# Tuning a minibinder against an F420-dependent oxidoreductase

The binder covers a mixed surface: a hydrophobic patch where the target's helices meet its strands, bordered by charged and polar side chains. The target is a TIGR03618 family F420-dependent PPOX class oxidoreductase from Actinomycetota, possibly one domain of it.

Target sequence: MMADFESVRVMAGSETGLCVVATARPDGSVHSSVVNAGPMAHPVTGADVIALVARGAAQKVAHIRASGRASVTFRRGWQWAGIEGAAEIVTDDAGSGERGLRQLLRDVFTAAGGTHDDWDEYDRVMVEDGRVPIFITPDRILGVP

Starting binder, 80 residues: GSADDADVRRFLELVDAGRFREAQVFFVEAPERMTPAGRRRLREALREFIDSPLSARASAAERDTFDDLLYYILMKGGPR

A model of the two together, with the target as the first chain:
Amino acid sequence: MMADFESVRVMAGSETGLCVVATARPDGSVHSSVVNAGPMAHPVTGADVIALVARGAAQKVAHIRASGRASVTFRRGWQWAGIEGAAEIVTDDAGSGERGLRQLLRDVFTAAGGTHDDWDEYDRVMVEDGRVPIFITPDRILGVP
Amino acid sequence: GSADDADVRRFLELVDAGRFREAQVFFVEAPERMTPAGRRRLREALREFIDSPLSARASAAERDTFDDLLYYILMKGGPR
């Protein structure tokens, strides 16, 4: 069966969004790390995206600012699905859609499989950490789900 | 509790000694046996380390992993 966005959604749900995110360094080499990410609708366009939260000072954020691209792969053994696409970092209310950045950061947490019973604490931590939401819009969907 | 205190102390000992990879492995494993309050204290300890001058001794990759672990520990209201 060919991978589609629904396959990515199912795979993301299987391990609470654990995935490999890959970004390109300026020299073209690949930086990979493990994060929690999840599927959601883009807050402005409504398109299917994969979303994650990272510290604004992280290397992966700097790489995305420079290249405008990232890939995300969800896997469990040989079952896997992932995307490659344009990557966007949102840092202000205008890019956050009608619900605003605070709610967007909560929505990404939930999309990545997070559960929290103290949203005020979550909001404080997002500010303390300097966290930003990142959206990756698929232009390729790959995998053996 | 006192088991939580021991786990937080162990994490701090590892980062103070510059044993960053071992501290990261410990941080992934310890929350599974800690209370919610203990997990908050462990998270605070990691945050204090990240903000300290000592963290400059970690590689860029090690710092990225520490940053991602700060978010990871929140994902399930605690450990996986």
């Amino acid at each position: 069966m060919m991978a589609d966005f629904e396959s990515v959604r199912v795979m993301a749900g299987s391990e609470t969004g654990l995935c490999v995110v890959a970004t390109a360094r300026p020299d073209g080499s690949v930086h990979s790390s493990v994060v929690n990410a999840g599927p959601m609708a883009h807050p402005v366009t409504g398109a299917d995206v994969i979303a994650l939260v990272a510290r604004g000072a992280a290397q992966k954020v700097a790489h995305i600012r420079a290249s405008g691209r990232a890939s995300v792969t969800f896997r469990r053994g040989w079952q896997w699905a992932g995307i490659e696409g344009a990557a966007e970092i949102v840092t202000d209310d205008a890019g956050s859609g009608e619900r605003g950045l605070r709610q967007l950061l909560r929505d990404v947490f939930t999309a990545a499989g997070g559960t929290h019973d103290d949203w005020d604490e979550y909001d404080r931590v997002m500010v303390e950490d300097g966290r930003v939401p990142i959206f990756i819009t698929p232009d390729r969907i790959l995998g053996v789900p | 509790g006192s088991a939580d205190d021991a786990d937080v102390r162990r994490f701090l000992e590892l980062v103070d000694a510059g044993r960053f990879r071992e501290a990261q492995v410990f941080f992934v494993e310890a929350p599974e046996r800690m209370t919610p309050a203990g997990r908050r204290r462990l998270r605070e300890a990691l945050r204090e380390f990240i903000d300290s001058p000592l963290s400059a001794r970690a590689s860029a990759a090690e710092r990225d992993t520490f940053d991602d672990l700060l978010y990871y520990i929140l994902m399930k209201g605690g450990p996986r």

Every structure and binding effect here comes from computation, not measurement.

The binder's fifth helix makes most of the initial contacts. Its D64, D67 and D68 meet target Q59, R55 and K60 respectively, while its Y71, L74 and M75 gather around target F109. From the third helix, R43 and R47 reach target D129. Each trial mutates the template, meaning the best design so far. Residues belong to the binder unless labelled as the target's.

## Trial 1: R40H+R43K+M75K

R40 grazes target E121, R43 rests on target V125 and pairs with D129, and M75 lies against target N36, F109 and A112 through G114. The variant is predicted to bind far worse, with no reliable pose. Burying a lysine's charge in methionine's largely nonpolar site could be costly, but the mutations cannot be separated.

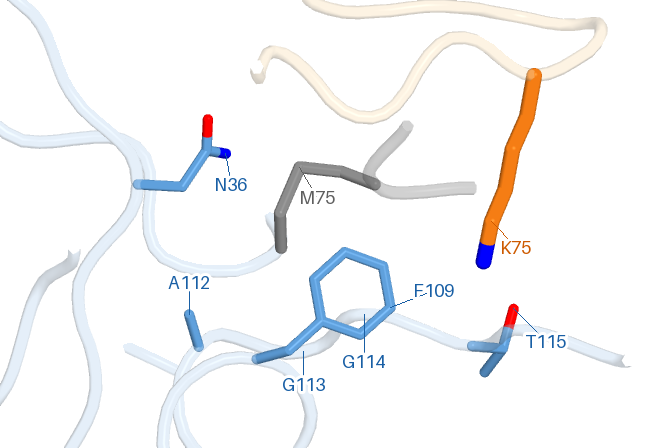
M75K overlaid on the earlier pose near target N36, F109 and A112, with the old side chain gray, the new one orange and target residues blue. In every panel, a dashed line is a polar contact in that particular model; the text goes by what most predictions agree on, which may be fewer bonds.

## Trial 2: R40N

Alone this time, R40 gives up its faint contact with target E121. Predicted binding is about the same. N40 finds no steady partner, while P79 settles against target H116. The arginine appears dispensable.

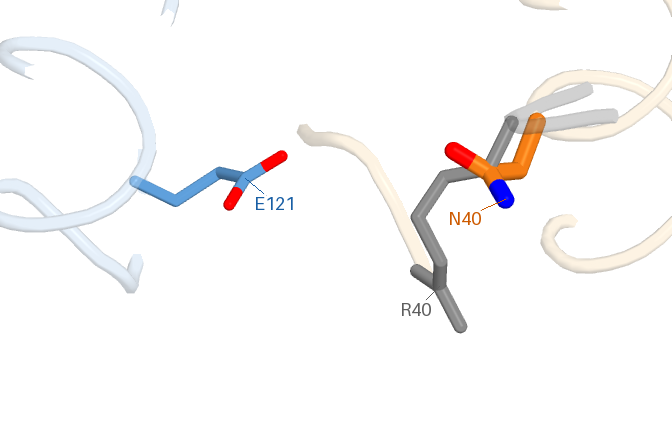
R40N beside target E121.

## Trial 3: Y71G

Y71 sits among target V53, F109, M126 and R131 and hydrogen-bonds to target Y122. With glycine there, the design is predicted to bind worse. G71 only brushes target R131, and D64 and D67 lose hydrogen bonds. New salt bridges elsewhere do not compensate, probably because the pocket is left empty. Glycine may also loosen the helix.

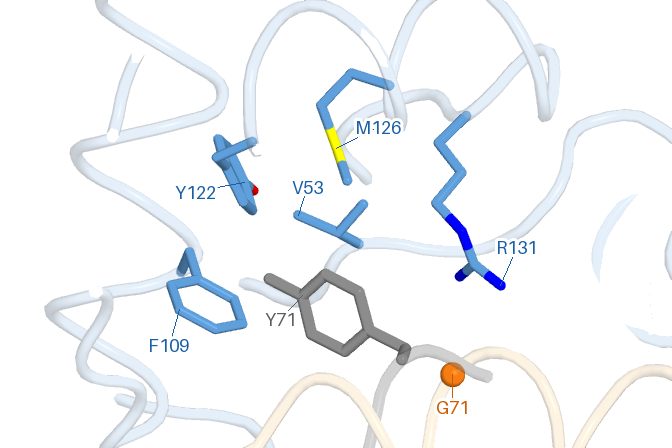
Y71G among target V53, F109, Y122, M126 and R131.

## Trial 4: R43Q+Y71F+K76R

This changes R43, the partner of target D129, removes the Y71 hydroxyl that bonds to target Y122, and replaces K76, which skims target T115. The model has it binding worse. F71 keeps the ring's packing but not the hydrogen bond, Q43 loses the salt bridge, R76 has no stable contact, and R47 leaves target E128. The lost polar contacts may share the blame.

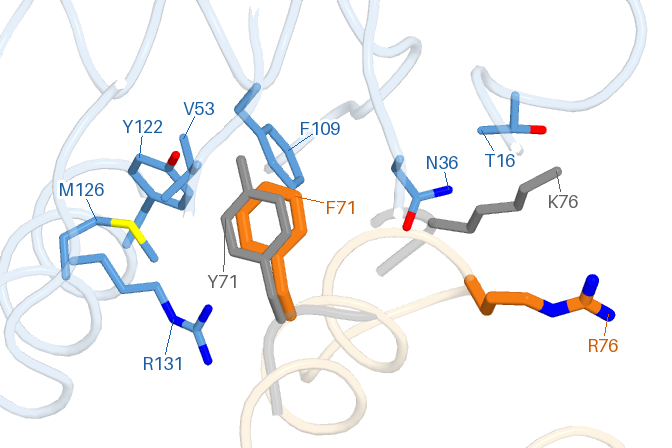
Y71F and K76R with target residues including T16, F109 and Y122.

## Trial 5: D68M+L74Y+M75Q

D68 forms a salt bridge with target K60, and both L74 and M75 lean on target F109. Far worse binding is predicted, and no trustworthy pose emerges. Losing a charge pair while making the hydrophobic cluster bulkier and more polar is a plausible cause.

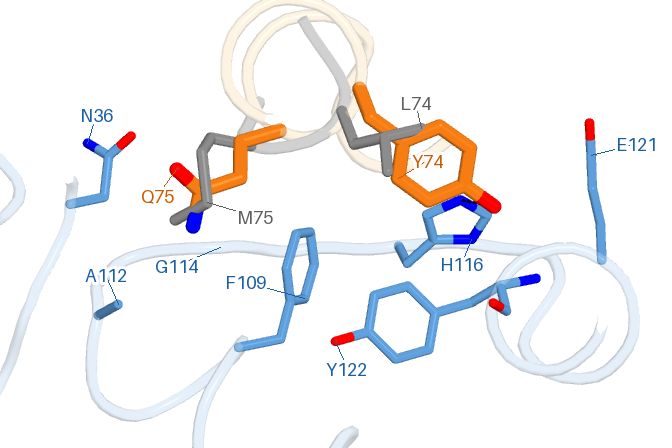
M75Q and L74Y near target N36, F109 and Y122.

## Trial 6: L74V

L74, which touches target F109, becomes shorter and branched at the beta carbon. This variant is predicted to bind worse. V74 contacts target Y122 instead, and Y71 loses its hydrogen bond to that residue. Valine's shape, or its poor fit to helices, may matter more than its size.

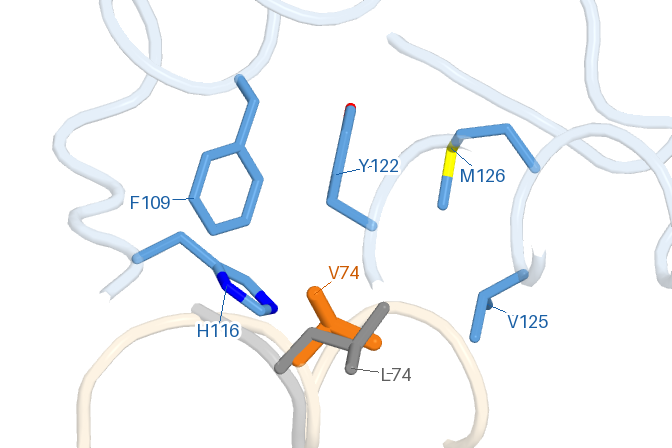
L74V near target F109 and Y122.

## Trial 7: D67I

D67 lies against target R55 and forms a salt bridge with it, while its backbone bonds to target R131. Isoleucine is predicted to bind worse. It preserves the packing and the backbone bond but cannot pair with the arginine, and D64 loses its bond to the backbone of target Q59. The negative charge likely matters here.

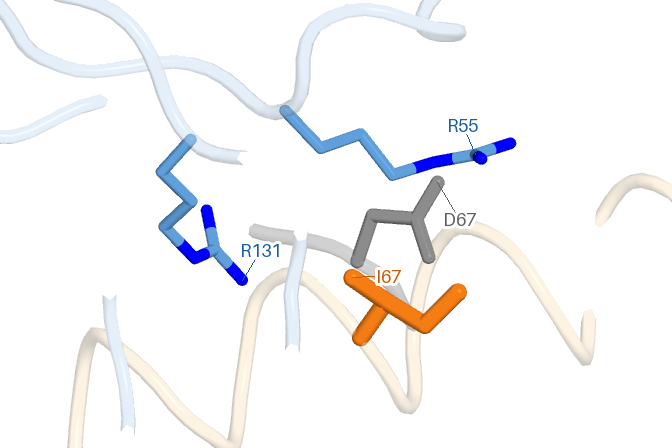
D67I with target R55 and R131.

## Trial 8: R43K+A61E+D64N

R43 pairs with target D129, A61 has slight contact with target Q59, and D64 hydrogen-bonds to target H31 and Q59. The combination leaves predicted binding essentially unchanged. K43 and N64 keep only weak contacts, but E61 gains a salt bridge to target R25 and a hydrogen bond to H31. Gains and losses may cancel.

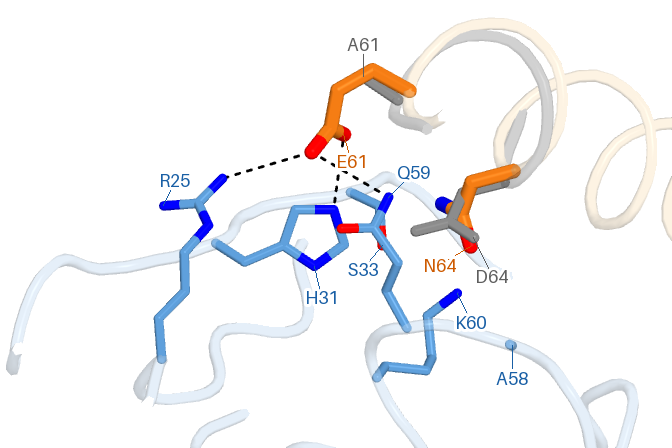
D64N and A61E near target R25, H31 and Q59.

## Trial 9: R40E+R43Y+Y71D

Two arginines near target E121 and D129 are replaced, along with the tyrosine in the pocket by target F109. The prediction is worse binding. E40 has no lasting contact, Y43 hydrogen-bonds to target D129, and D71 forms a salt bridge with target R131. As with glycine, the ring's packing is gone, and a charge pair seems a poor substitute, though no mutation is isolated.

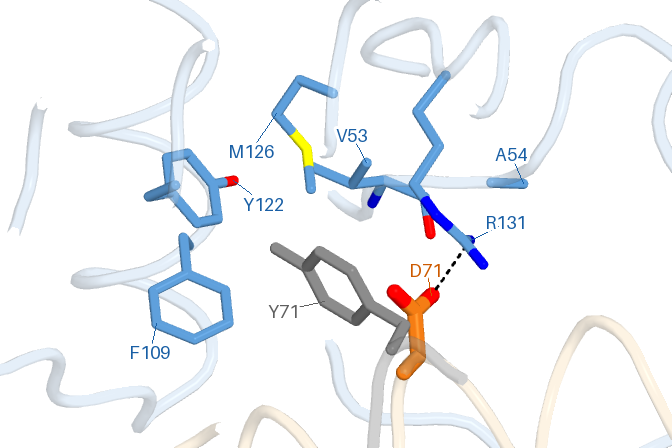
Y71D among target V53, F109, M126 and R131.

## Trial 10: A61Q+D68E+L74A

A61 grazes target Q59, D68 pairs with target K60, and L74 touches target F109. Together the mutations are predicted to bind worse, and the pose is too uncertain to read contacts from. Glutamate keeps the charge at 68 with a longer reach, but whether that matters is unresolved.

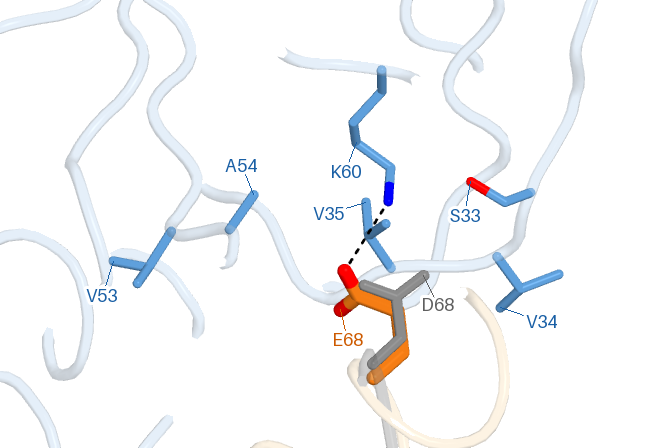
D68E near target S33, V34 and K60.

## Trial 11: R43V+L74N+M75Q

R43 serves target V125 and D129, while L74 and M75 cover target F109. Predicted binding again gets worse. V43 and N74 have no steady contacts. Q75 still reaches target N36 and F109 and bonds to the G114 backbone, but no longer packs on A112 or G113. Reduced nonpolar coverage and the missing salt bridge could both contribute.

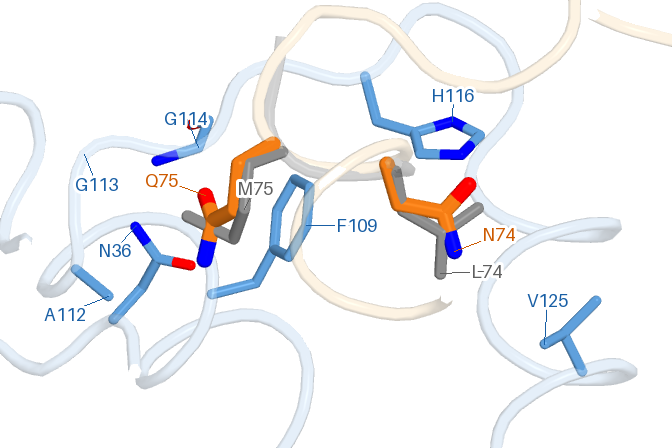
M75Q and L74N near target N36, F109 and G114.

## Trial 12: A60Y+D64F+R80L

The A60 backbone and D64 both hydrogen-bond to target Q59, whereas the terminal R80 has no regular partner. This design is predicted to bind far worse and yields no dependable pose. Two aromatic rings may crowd this polar edge, and phenylalanine cannot make the aspartate's hydrogen bonds.

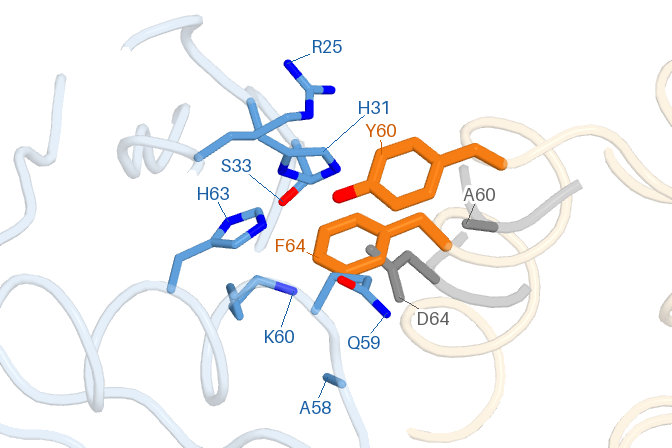
D64F and A60Y near target H31, Q59 and K60.

## Trial 13: A61E

A61, in light contact with target Q59, now changes by itself. The design is predicted to bind better and becomes the template. E61 also only grazes target Q59, so the contacts do not explain the gain. An acid near target R25 and H31 is chemically reasonable, as the pose in trial 8 suggests.

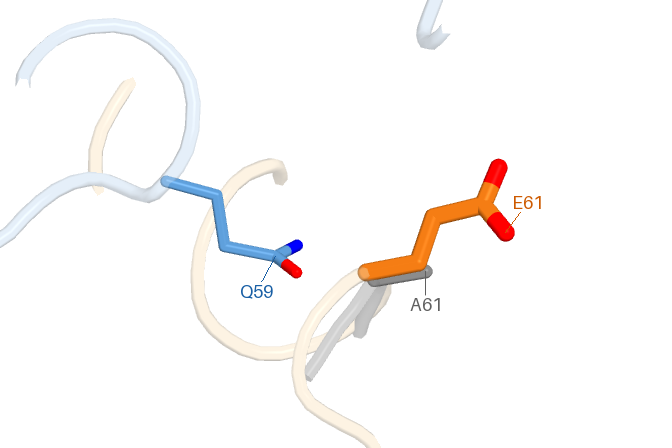
A61E beside target Q59.

## Trial 14: L74S

In the new template, L74 touches target F109 and Y122. Serine makes no appreciable difference to predicted binding and is not kept. S74 still meets target F109. Y71 loses its bond to target Y122 and R43 its contacts, while Y72 and M75 gain packing on target L18 and T16. So position 74 need not be large or hydrophobic, and losing the Y71 bond may not explain valine's result.

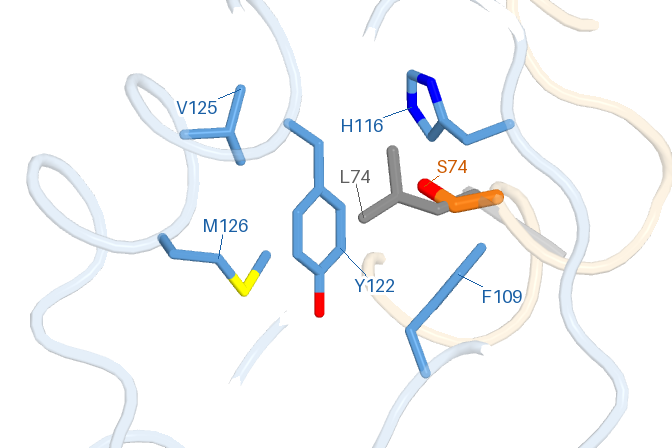
L74S near target F109 and Y122.

## Trial 15: R43A+L70Q+Y72L

R43 engages target V125 and D129, L70 skims target D129 and R131, and Y72 brushes target N36. The variant is predicted to bind far worse. A43 loses contact, Q70 hydrogen-bonds to target R131, and L72 lightly touches target L18 and N36. These changes hardly explain so large a drop, since R43's contacts also vanished in trial 14. The binder's own packing may suffer.

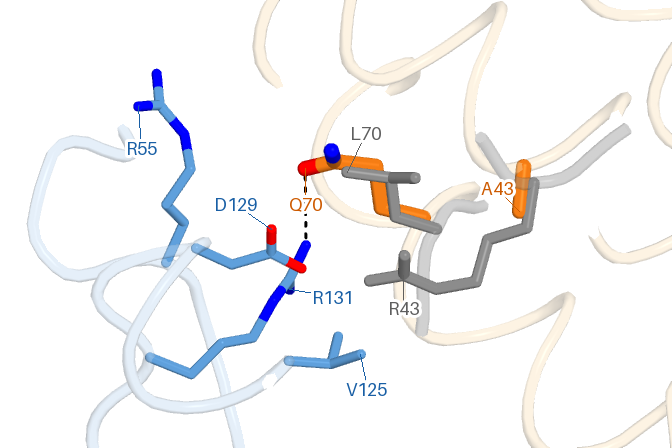
L70Q and R43A near target V125, D129 and R131.

## Trial 16: A60E

A60 now makes only marginal contact with target Q59. Predicted binding stays about level with glutamate, and the template stands. E60 packs against that glutamine while R47 loses a salt bridge to target E128, possibly an even trade.

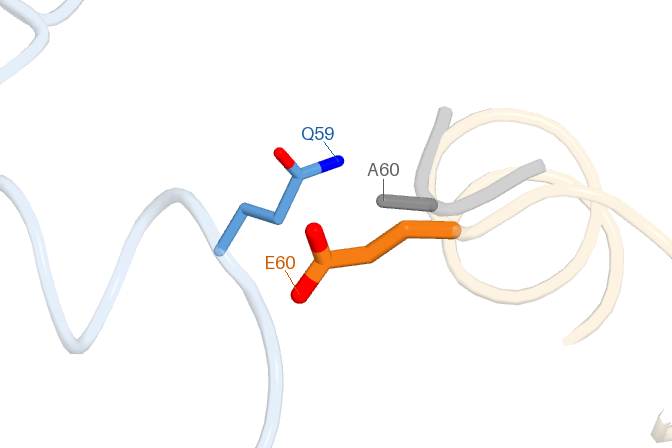
A60E beside target Q59.

## Trial 17: A60Q+L70M+L74S

A60 grazes target Q59, L70 skims target D129 and R131, and L74 rests on target F109 and Y122. Better binding is predicted, and all three mutations join E61 in the template. Q60 packs on target Q59, M70 brushes target R131, and S74 retains target F109, although R43 and R47 each lose a salt bridge. L74S alone was neutral, which hints at the other mutations or the combination.

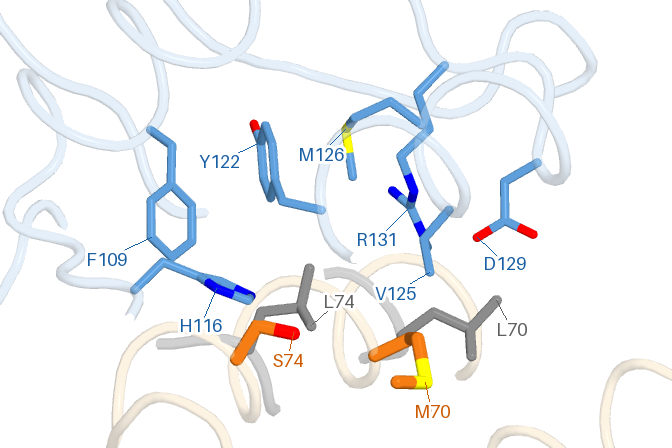
L74S and L70M near target F109, Y122 and R131.

## Trial 18: E61A+Y72F+G77I

In this template E61 hydrogen-bonds to target H31 and Q59, while Y72 and G77 lightly touch target N36 and T115 respectively. The result is far worse predicted binding. A61 loses those bonds, F72 keeps its faint contact, and I77 has no steady one. Undoing A61E probably contributes, but isoleucine could also strain a loop that had glycine's flexibility.

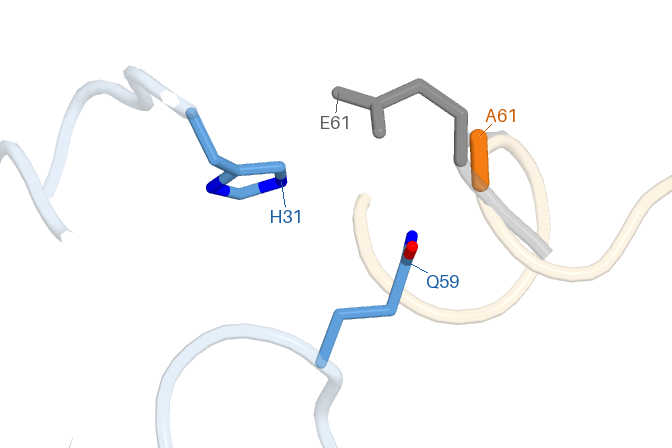
E61A with target H31 and Q59.

## Trial 19: P31A+E44R+R80Y

P31 in the second helix, E44 in the third and R80 at the tail all lack steady target contacts. This variant is predicted to bind better, and all three mutations are kept. A31 and R44 remain without partners, but Y80 nestles against target H116, E121, Y122, V125 and M126. Anchoring the tail with a ring is the likeliest explanation, though R80Y is not tested alone.

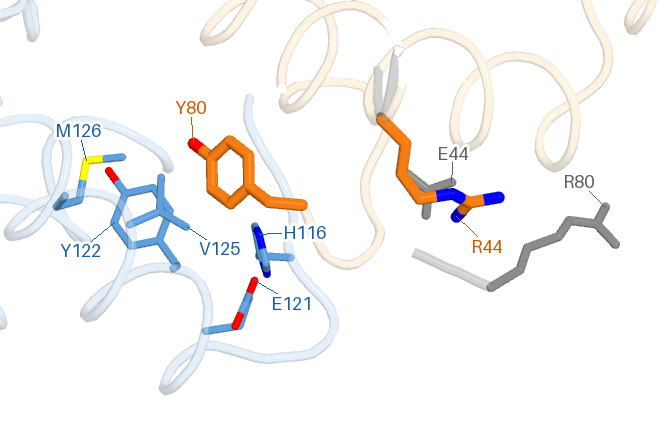
R80Y and E44R with target H116, Y122 and M126, the old binder overlaid on the new pose.

## The resulting design

The best design overall is that of trial 19, carrying P31A+E44R+A60Q+A61E+L70M+L74S+R80Y. It is predicted to bind far better than the start, with a confidently modelled interface.

Final binder: GSADDADVRRFLELVDAGRFREAQVFFVEAAERMTPAGRRRLRRALREFIDSPLSARASQEERDTFDDLMYYISMKGGPY

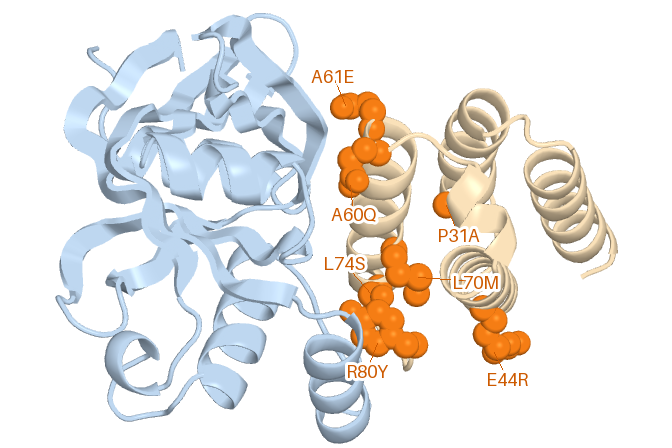
The final complex, with the target pale blue, the binder pale orange and side chains that differ from the start as orange spheres.

## What this target wants from a binder

The predictions favor nonpolar packing around target F109, with tyrosine at binder position 71 and, on evidence from combined mutations only, methionine at 75. They also point to a second aromatic anchor at 80, beside target H116 and Y122.

Along the polar border, they favor acids: E61 for target H31 and Q59, and D67 for target R55. D64 and D68 keep their partners, target Q59 and K60, though neither is tested alone. R47 supplies the opposite charge for target D129. Position 40 tolerates asparagine, and 74 tolerates serine.

The predictions argue against emptying the pocket at 71, removing the charge at 67 or placing valine at 74. More tentatively, they disfavor polar side chains at 75, aromatic rings at 60 and 64 together, and combined changes around 70, 72 and 77, where sparse target contact is no guarantee that a residue is free to change.